A nanobody against a NifX family protein

The surface this nanobody covered had two parts: an exposed run of beta strand mixing acidic and hydrophobic side chains, and a neighbouring loop bearing methionine, tyrosine and leucine. They belong to the target, a predicted Fe-Mo cluster-binding protein of the NifX family from Campylobacterota.

Target sequence: MRVVYPTDENMGYLSRRGAHFGKAKFYTIIILEDGKIVDVDVIENPGHSSGACANAVSNIMALNPDALVVSGIGGSPAAKFAEAGLDVYYDPESPTVEKSIEKLLKNELKNISGQGTCSAH

Starting nanobody: QVQLVESGGGLVQPGGRLRLSCAASGFTFEIALMQWYRQSPGTERELVAAISNRNGRIDYGDSVKGRFTISRDNAKTTVYLEMNSLKPEDTATYYCSALSDFEMYWGRGTQVTVSS

This is the structural model for those sequences.
């Protein structure tokens, strides 16, 4: 199982999570087997330096993800991930991958497939 | 009980080399993600290198790519960091780390000082 986190640094498992799924500097991939972490892979986001999120969905799907965990996501990209059959989880609180993955494995994060996260402002 | 014991640190001139070792015990070494982190005073820890046993996949921090090499010996339960072309910026405490079964384990660290 491959869980993708948008992150702002390469600190492996300890990486700080990015606020915007498409603008983060890195994607941190947690690889799970039999409910255990067996690997952590950190990849530079090719879309970060362009200043645009135009290819963010395709860049993430190219990582062969089983799940994506975001701090926030718009309705249009959320719908595209749902069409691709990707599980998308919402974690607005955890500062790091380490803290977020603990919640995911305890089923404490909502699956938001097809729904954007909305700022009331 | 988990133990990670680093060795091989010391004082070296710029352009020099060192080899760090980390002897590990108390967990299933063969399935752990083994890592080196470093920290200078007044800074946050940074990832130096990681080596997966799963497929031999290796990751390096950008500042050390091409200069440092991580390896592991499962028979000796030891991970190594070969450090070449050392720079003053590489001066730090180097920590061995293991990620096993959702827990991060840490060694005490070994000091590397790169100075004329």
């Amino acid at each position: 199982m491959r869980v993708v986190y948008p992150t702002d640094e390469n600190m492996g498992y300890l990486s700080r999570r990015g606020a915007h799924f498409g603008k983060a500097k890195f994607y941190t991939i947690i690889i799970l087997e039999d409910g255990k972490i067996v690997d952590v892979d950190v990849i530079e986001n090719p879309g970060h330096s362009s200043g645009a999120c135009a290819n963010a969905v395709s860049n993430i799907m190219a990582l062969n993800p089983d799940a994506l965990v975001v701090s926030g996501i718009g309705g249009s990209p959320a719908a595209k991930f749902a069409e691709a059959g990707l599980d998308v989880y919402y974690d607005p609180e955890s500062p790091t991958v380490e803290k977020s993955i603990e919640k995911l494995l305890k089923n404490e994060l909502k699956n938001i497939s097809g729904q954007g996260t909305c700022s009331a402002h | 009980q988990v133990q990670l014991v680093e060795s091989g640190g010391g004082l070296v001139q710029p352009g020099g080399r060192l080899r760090l070792s980390c002897a590990a015990s108390g967990f299933t070494f063969e399935i752990a993600l083994m890592q080196w982190y470093r920290q200078s005073p007044g800074t946050e820890r940074e990832l130096v290198a990681a080596i997966s046993n799963r497929n031999g996949r290796i990751d390096y921090g950008d500042s050390v790519k091409g200069r440092f090499t991580i390896s592991r010996d499962n028979a000796k339960t030891t991970v190594y960091l070969e450090m070449n072309s050392l720079k003053p910026e590489d001066t730090a405490t180097y920590y061995c780390s293991a990620l096993s079964d959702f827990e991060m384990y840490w060694g005490r660290g070994t000091q590397v000082t790169v100075s004329s």

All structures and binding changes here came from computation, not measurement. Residues are numbered sequentially along each chain, without an antibody numbering scheme. Each variant was built from, and compared with, the best design so far, called the working design.

When introduced into the starting binder, Leu33Lys and Leu99Tyr greatly impaired predicted binding. Leu33 in CDR1 had rested on the target's Val40, and Leu99 in CDR3 on its Tyr13. A charge and a larger ring may have suited these hydrophobic contacts poorly, but the variant had no reliable pose to inspect.

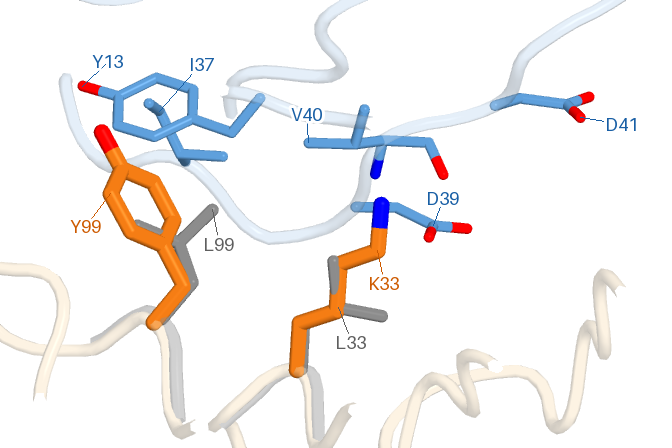
Leu33Lys and Leu99Tyr overlaid on the earlier pose near target Tyr13 and Val40, with old side chains gray, new ones orange and target residues blue. Dashes in these pictures mark polar contacts in a single prediction; the text goes by what most predictions agree on, which may be fewer bonds.

The Asp101Gly and Phe102Ile variant was predicted to bind far better and became the working design. In CDR3, Asp101 had leaned on the target's Lys36, whereas Gly101 made a backbone-to-backbone hydrogen bond with target Ile37. Ile102 kept the phenylalanine's packing on target Ile37 and Leu105, gave up its other contacts, and hydrogen bonded through its backbone to target Tyr13. Smaller side chains may have let the loop settle closer, although binder Glu103 now sat near the like-charged target Glu102.

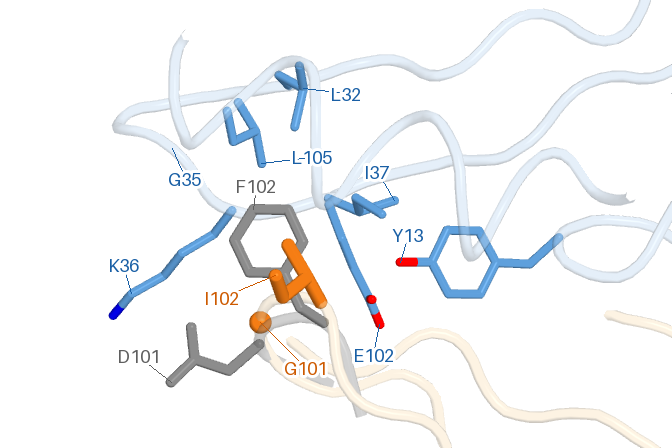
Asp101Gly and Phe102Ile beside target Tyr13, Lys36, Ile37 and Leu105.

For modelled binding, Leu33Ile with Ile102Tyr was detrimental. Ile33 extended its packing from target Val40 to Val38 and Asp39, and Tyr102 kept the isoleucine's contacts. The contacts did not explain the loss.

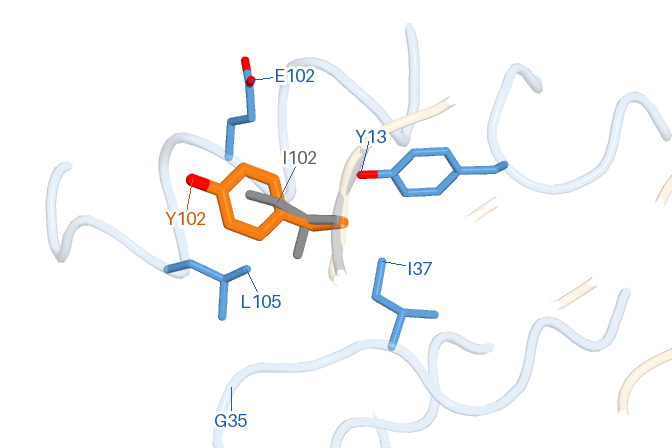
Ile102Tyr near target Tyr13, Ile37 and Leu105.

With Leu33Met and Asp59Gly made, predicted recognition deteriorated sharply, and the binder could not be placed with confidence. Leu33 had packed on target Val40, and Asp59 in CDR2 had hydrogen bonded to target Asn10. Glycine has no side chain to offer such a bond, though the more flexible methionine may also have contributed.

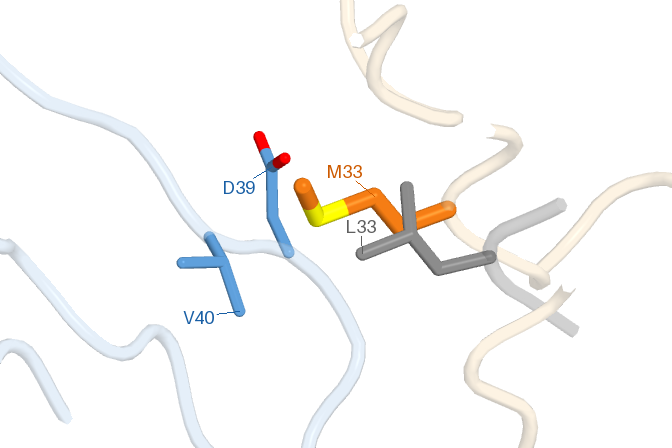
Leu33Met beside target Asp39 and Val40.

Introducing Ile102Asn and Met104Asn severely impaired computed binding and left the pose uncertain. Ile102 had covered target Ile37 and Leu105, while Met104, also in CDR3, lay on target Tyr13 and Leu14. Polar amides were probably poor partners for this greasy patch.

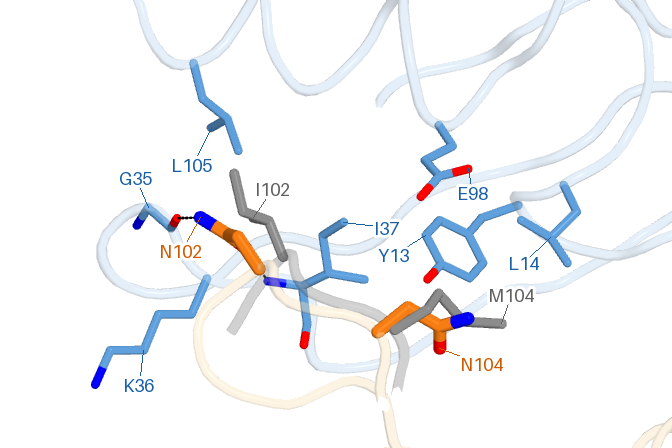
Ile102Asn and Met104Asn near target Tyr13, Leu14, Ile37 and Leu105.

The Ser52His and Arg54Lys variant was predicted to bind much worse, with no dependable pose. In CDR2, Ser52 had only grazed target Val38 and Asp39, while Arg54 packed on Val38 and formed a salt bridge with target Glu33. Lysine preserved the charge, so the cause may have been histidine's shape or the loss of arginine's broad tip.

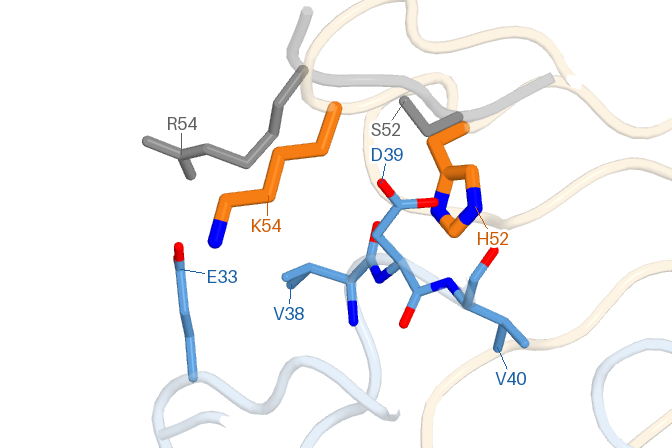
Ser52His and Arg54Lys overlaid on the earlier pose near target Glu33, Val38 and Asp39.

For predicted binding, Arg54Glu with Ile102Leu was strongly detrimental, and no convincing complex emerged. Leucine kept a hydrophobic side chain where Ile102 had met target Ile37 and Leu105. Glutamate, however, put a negative charge where Arg54 had paired with target Glu33, making repulsion a plausible cause.

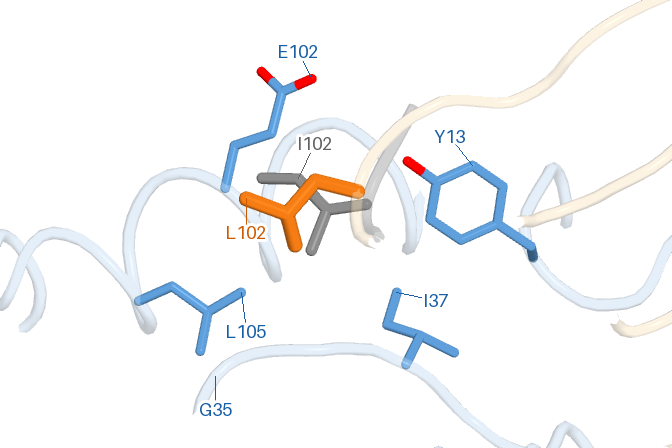
Ile102Leu beside target Tyr13, Ile37 and Leu105.

Once Ser52Thr and Met104Ile were made, modelled recognition fell steeply. Both added a branch next to the backbone, one at the edge of target Val38 and Asp39, the other where methionine had lain on target Tyr13 and Leu14. These stiffer shapes may have fitted badly, but the pose was too uncertain to tell.

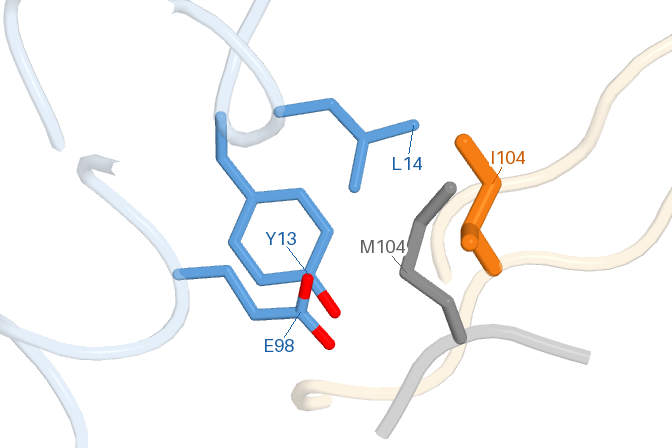
Met104Ile beside target Tyr13 and Leu14.

Put into the working design, Leu33Tyr and Gly101Ile greatly weakened predicted binding and gave no trustworthy pose. Both added bulk close to the target strand, where Leu33 had touched Val40 and Gly101 had bonded to the backbone of Ile37. Crowding at either site could have been responsible.

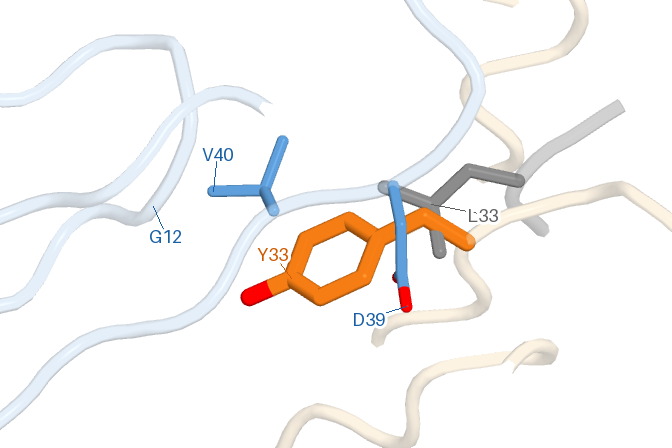
Leu33Tyr near target Gly12, Asp39 and Val40.

The Leu99Asp and Ile102Val variant was expected to bind far worse, and its placement was unresolved. Leu99 had packed on target Tyr13 and Ile37, where a carboxylate would probably be costly to bury. Valine also shortened the side chain that had reached target Ile37 and Leu105.

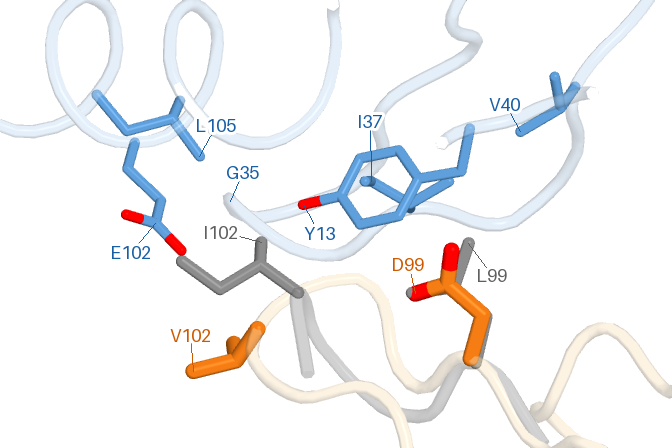
Leu99Asp and Ile102Val overlaid on the earlier pose near target Tyr13, Ile37 and Leu105.

For computed binding, Gly101Leu with Ile102Met was very harmful, leaving no credible pose. The original pair had made backbone hydrogen bonds to target Ile37 and Tyr13, respectively. Although both replacements were hydrophobic, their shapes may have kept CDR3 from approaching so closely.

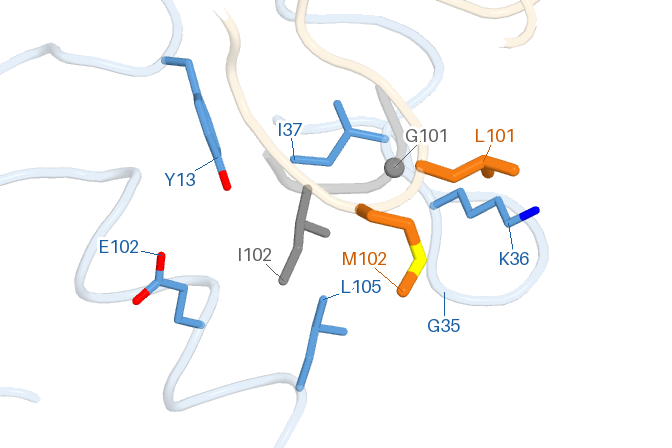
Gly101Leu and Ile102Met overlaid on the earlier pose near target Tyr13, Lys36 and Ile37.

With Asn55Ser and Asp59Asn made in CDR2, predicted recognition improved, and this became the working design. Asn55 had lacked a stable contact, whereas Ser55 hydrogen bonded to target Asp39. Asn59 kept the bond to target Asn10, against which framework Leu47 now also packed. The new hydroxyl and the removal of a negative charge near an acidic surface could each have helped.

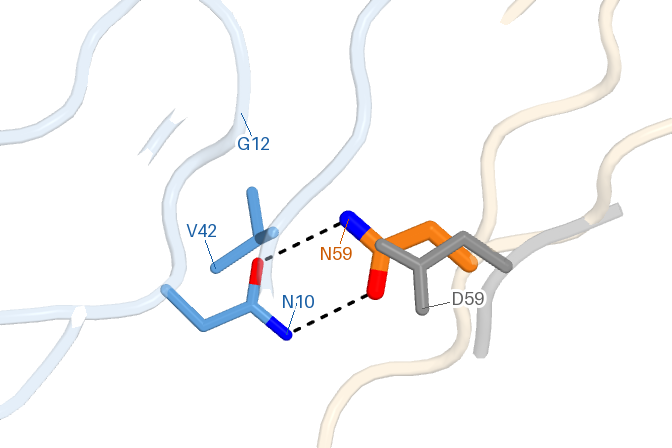
Asp59Asn beside target Asn10, Gly12 and Val42.

When introduced together, Ser52Gly and Asn53Gly impaired modelled binding. Ser52 had by now been hydrogen bonding to target Asp39 and the backbone of Val38, but Gly52 merely brushed them. Gly53 skimmed Val38, where asparagine had made no lasting contact, and binder Ile102 lost touch with target Leu105. Lost bonds and a floppier CDR2 were likely contributors.

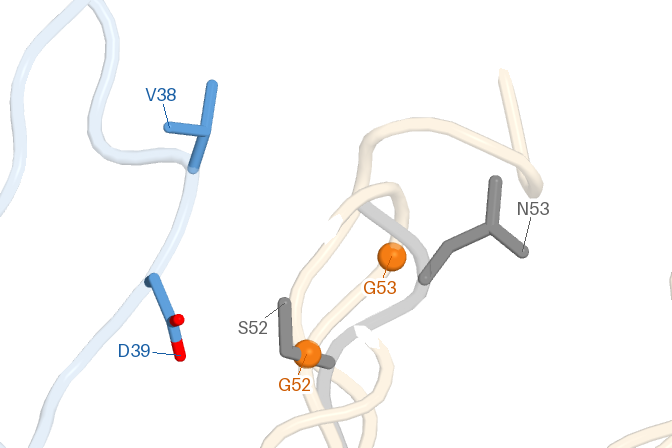
Ser52Gly and Asn53Gly beside target Val38 and Asp39.

The Ser52Phe and Arg54Lys variant was predicted to bind worse. Phe52 packed along target Val38, Asp39 and Val40 but gave up serine's hydrogen bonds. Lys54 kept the salt bridge to target Glu33 while losing arginine's packing on Val38. The added ring apparently did not make up for these losses.

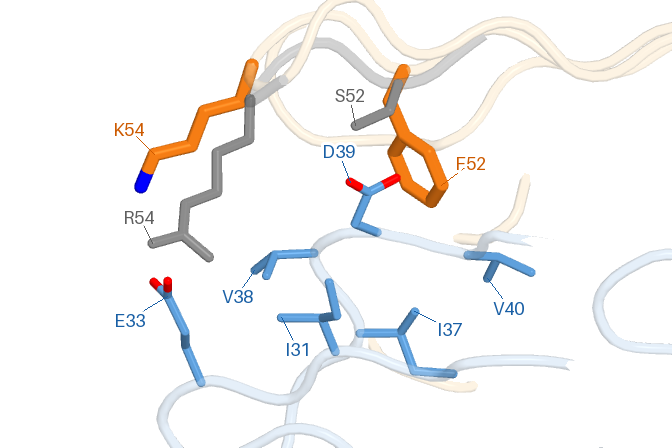
Ser52Phe and Arg54Lys near target Glu33, Val38, Asp39 and Val40.

For predicted binding, Leu99Phe with Gly101Asp was heavily detrimental, and the pose became unreliable. Phenylalanine enlarged the residue lying on target Tyr13 and Ile37. Aspartate restored the starting side chain where glycine had bonded to the backbone of Ile37. Either might have displaced CDR3.

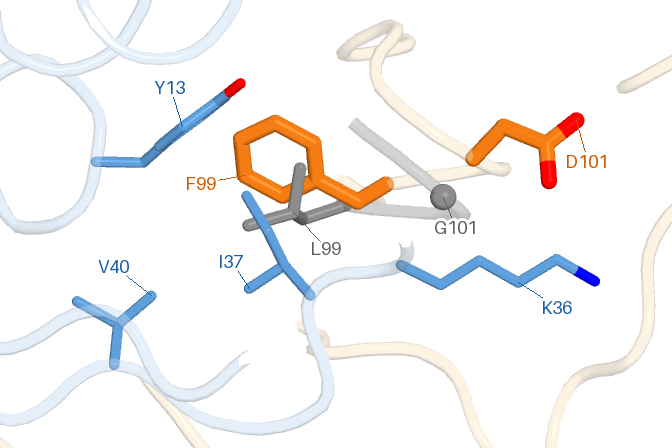
Leu99Phe and Gly101Asp overlaid on the earlier pose near target Tyr13, Lys36 and Ile37.

After Phe29Gly and Arg57Lys were made, computed recognition improved, giving a new working design in a shifted pose. Position 29 in CDR1 had no steady target contact before or after. In CDR2, Arg57 had formed salt bridges with target Asp39 and Asp41, whereas Lys57 simply packed on Asp41 and Ile43.

Binder Glu30 and Ala32 gained packing on target Val38 and Ile37, respectively, though Glu30 also approached the like-charged target Glu33. Binder Ser52 traded its hydrogen bonds for ones to target Asp41 and the backbone of Val40, and framework Tyr37 left target Leu14. Removing the phenylalanine may have let CDR1 settle against the strand.

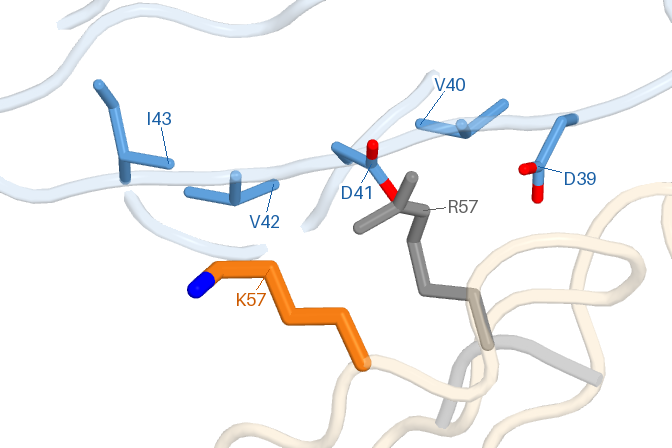
Arg57Lys beside target Asp39, Asp41 and Ile43.

When introduced into this binder, Lys57Arg and Ile102Leu had essentially no effect on predicted binding, and the working design was kept. Arg57 added a salt bridge to target Asp41. Leu102 kept isoleucine's contacts and reached target Leu105, while binder Asn59 lost its bond to the backbone of target Asn10. Unless the effects cancelled, both swaps were tolerated. That pointed toward Arg54Glu in the earlier loss and Phe29Gly in the preceding gain, though neither was tested alone.

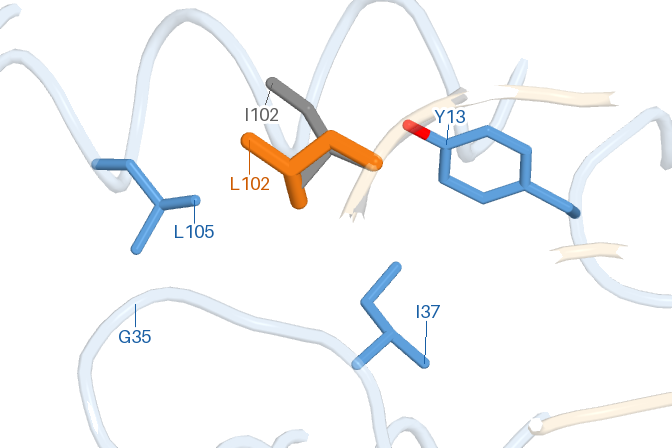
Ile102Leu near target Tyr13, Gly35, Ile37 and Leu105.

The best design overall carried Phe29Gly, Asn55Ser, Arg57Lys, Asp59Asn, Asp101Gly and Phe102Ile. It was predicted to bind far better than the starting nanobody, with a confidently modelled interface.

Its sequence: QVQLVESGGGLVQPGGRLRLSCAASGFTGEIALMQWYRQSPGTERELVAAISNRSGKINYGDSVKGRFTISRDNAKTTVYLEMNSLKPEDTATYYCSALSGIEMYWGRGTQVTVSS

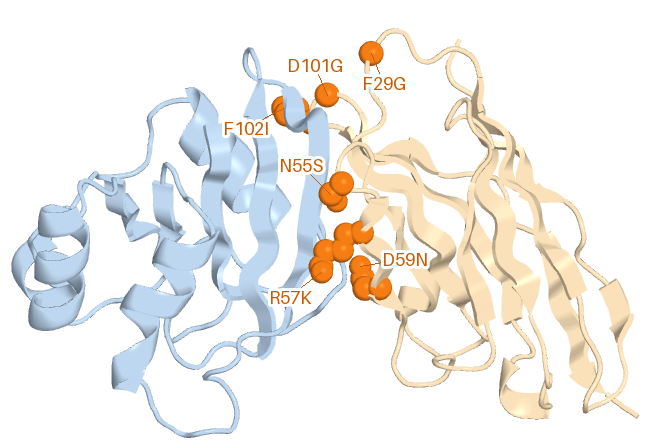
The whole final complex, with the target pale blue, the binder pale orange and side chains that differ from the start as orange spheres.

Substitutions always came in pairs, so preferences at single positions remain inferences. Over the target's Tyr13, Leu14 and Ile37, the predictions favored a compact, hydrophobic CDR3: Leu99, Gly101, isoleucine or leucine at 102, and Met104, with backbone hydrogen bonds from 101 and 102. Binder Leu33 covered target Val40, while framework Tyr37, Leu47 and Trp106 lay against the target's loop.

Along the acidic strand, they favored a polar, positively charged CDR2: small hydroxyl side chains at 52 and 55 bonding to target Asp39 or Asp41, Arg54 facing target Glu33, and lysine or arginine at 57. A neutral Asn59 sat by target Asn10, and glycine at binder position 29 accompanied a closer CDR1. The predictions argued against an acid at 54, polar or charged residues on the hydrophobic patch, extra bulk at 99 or 101, and replacing Leu33 or Ser52 with any of the residues tried.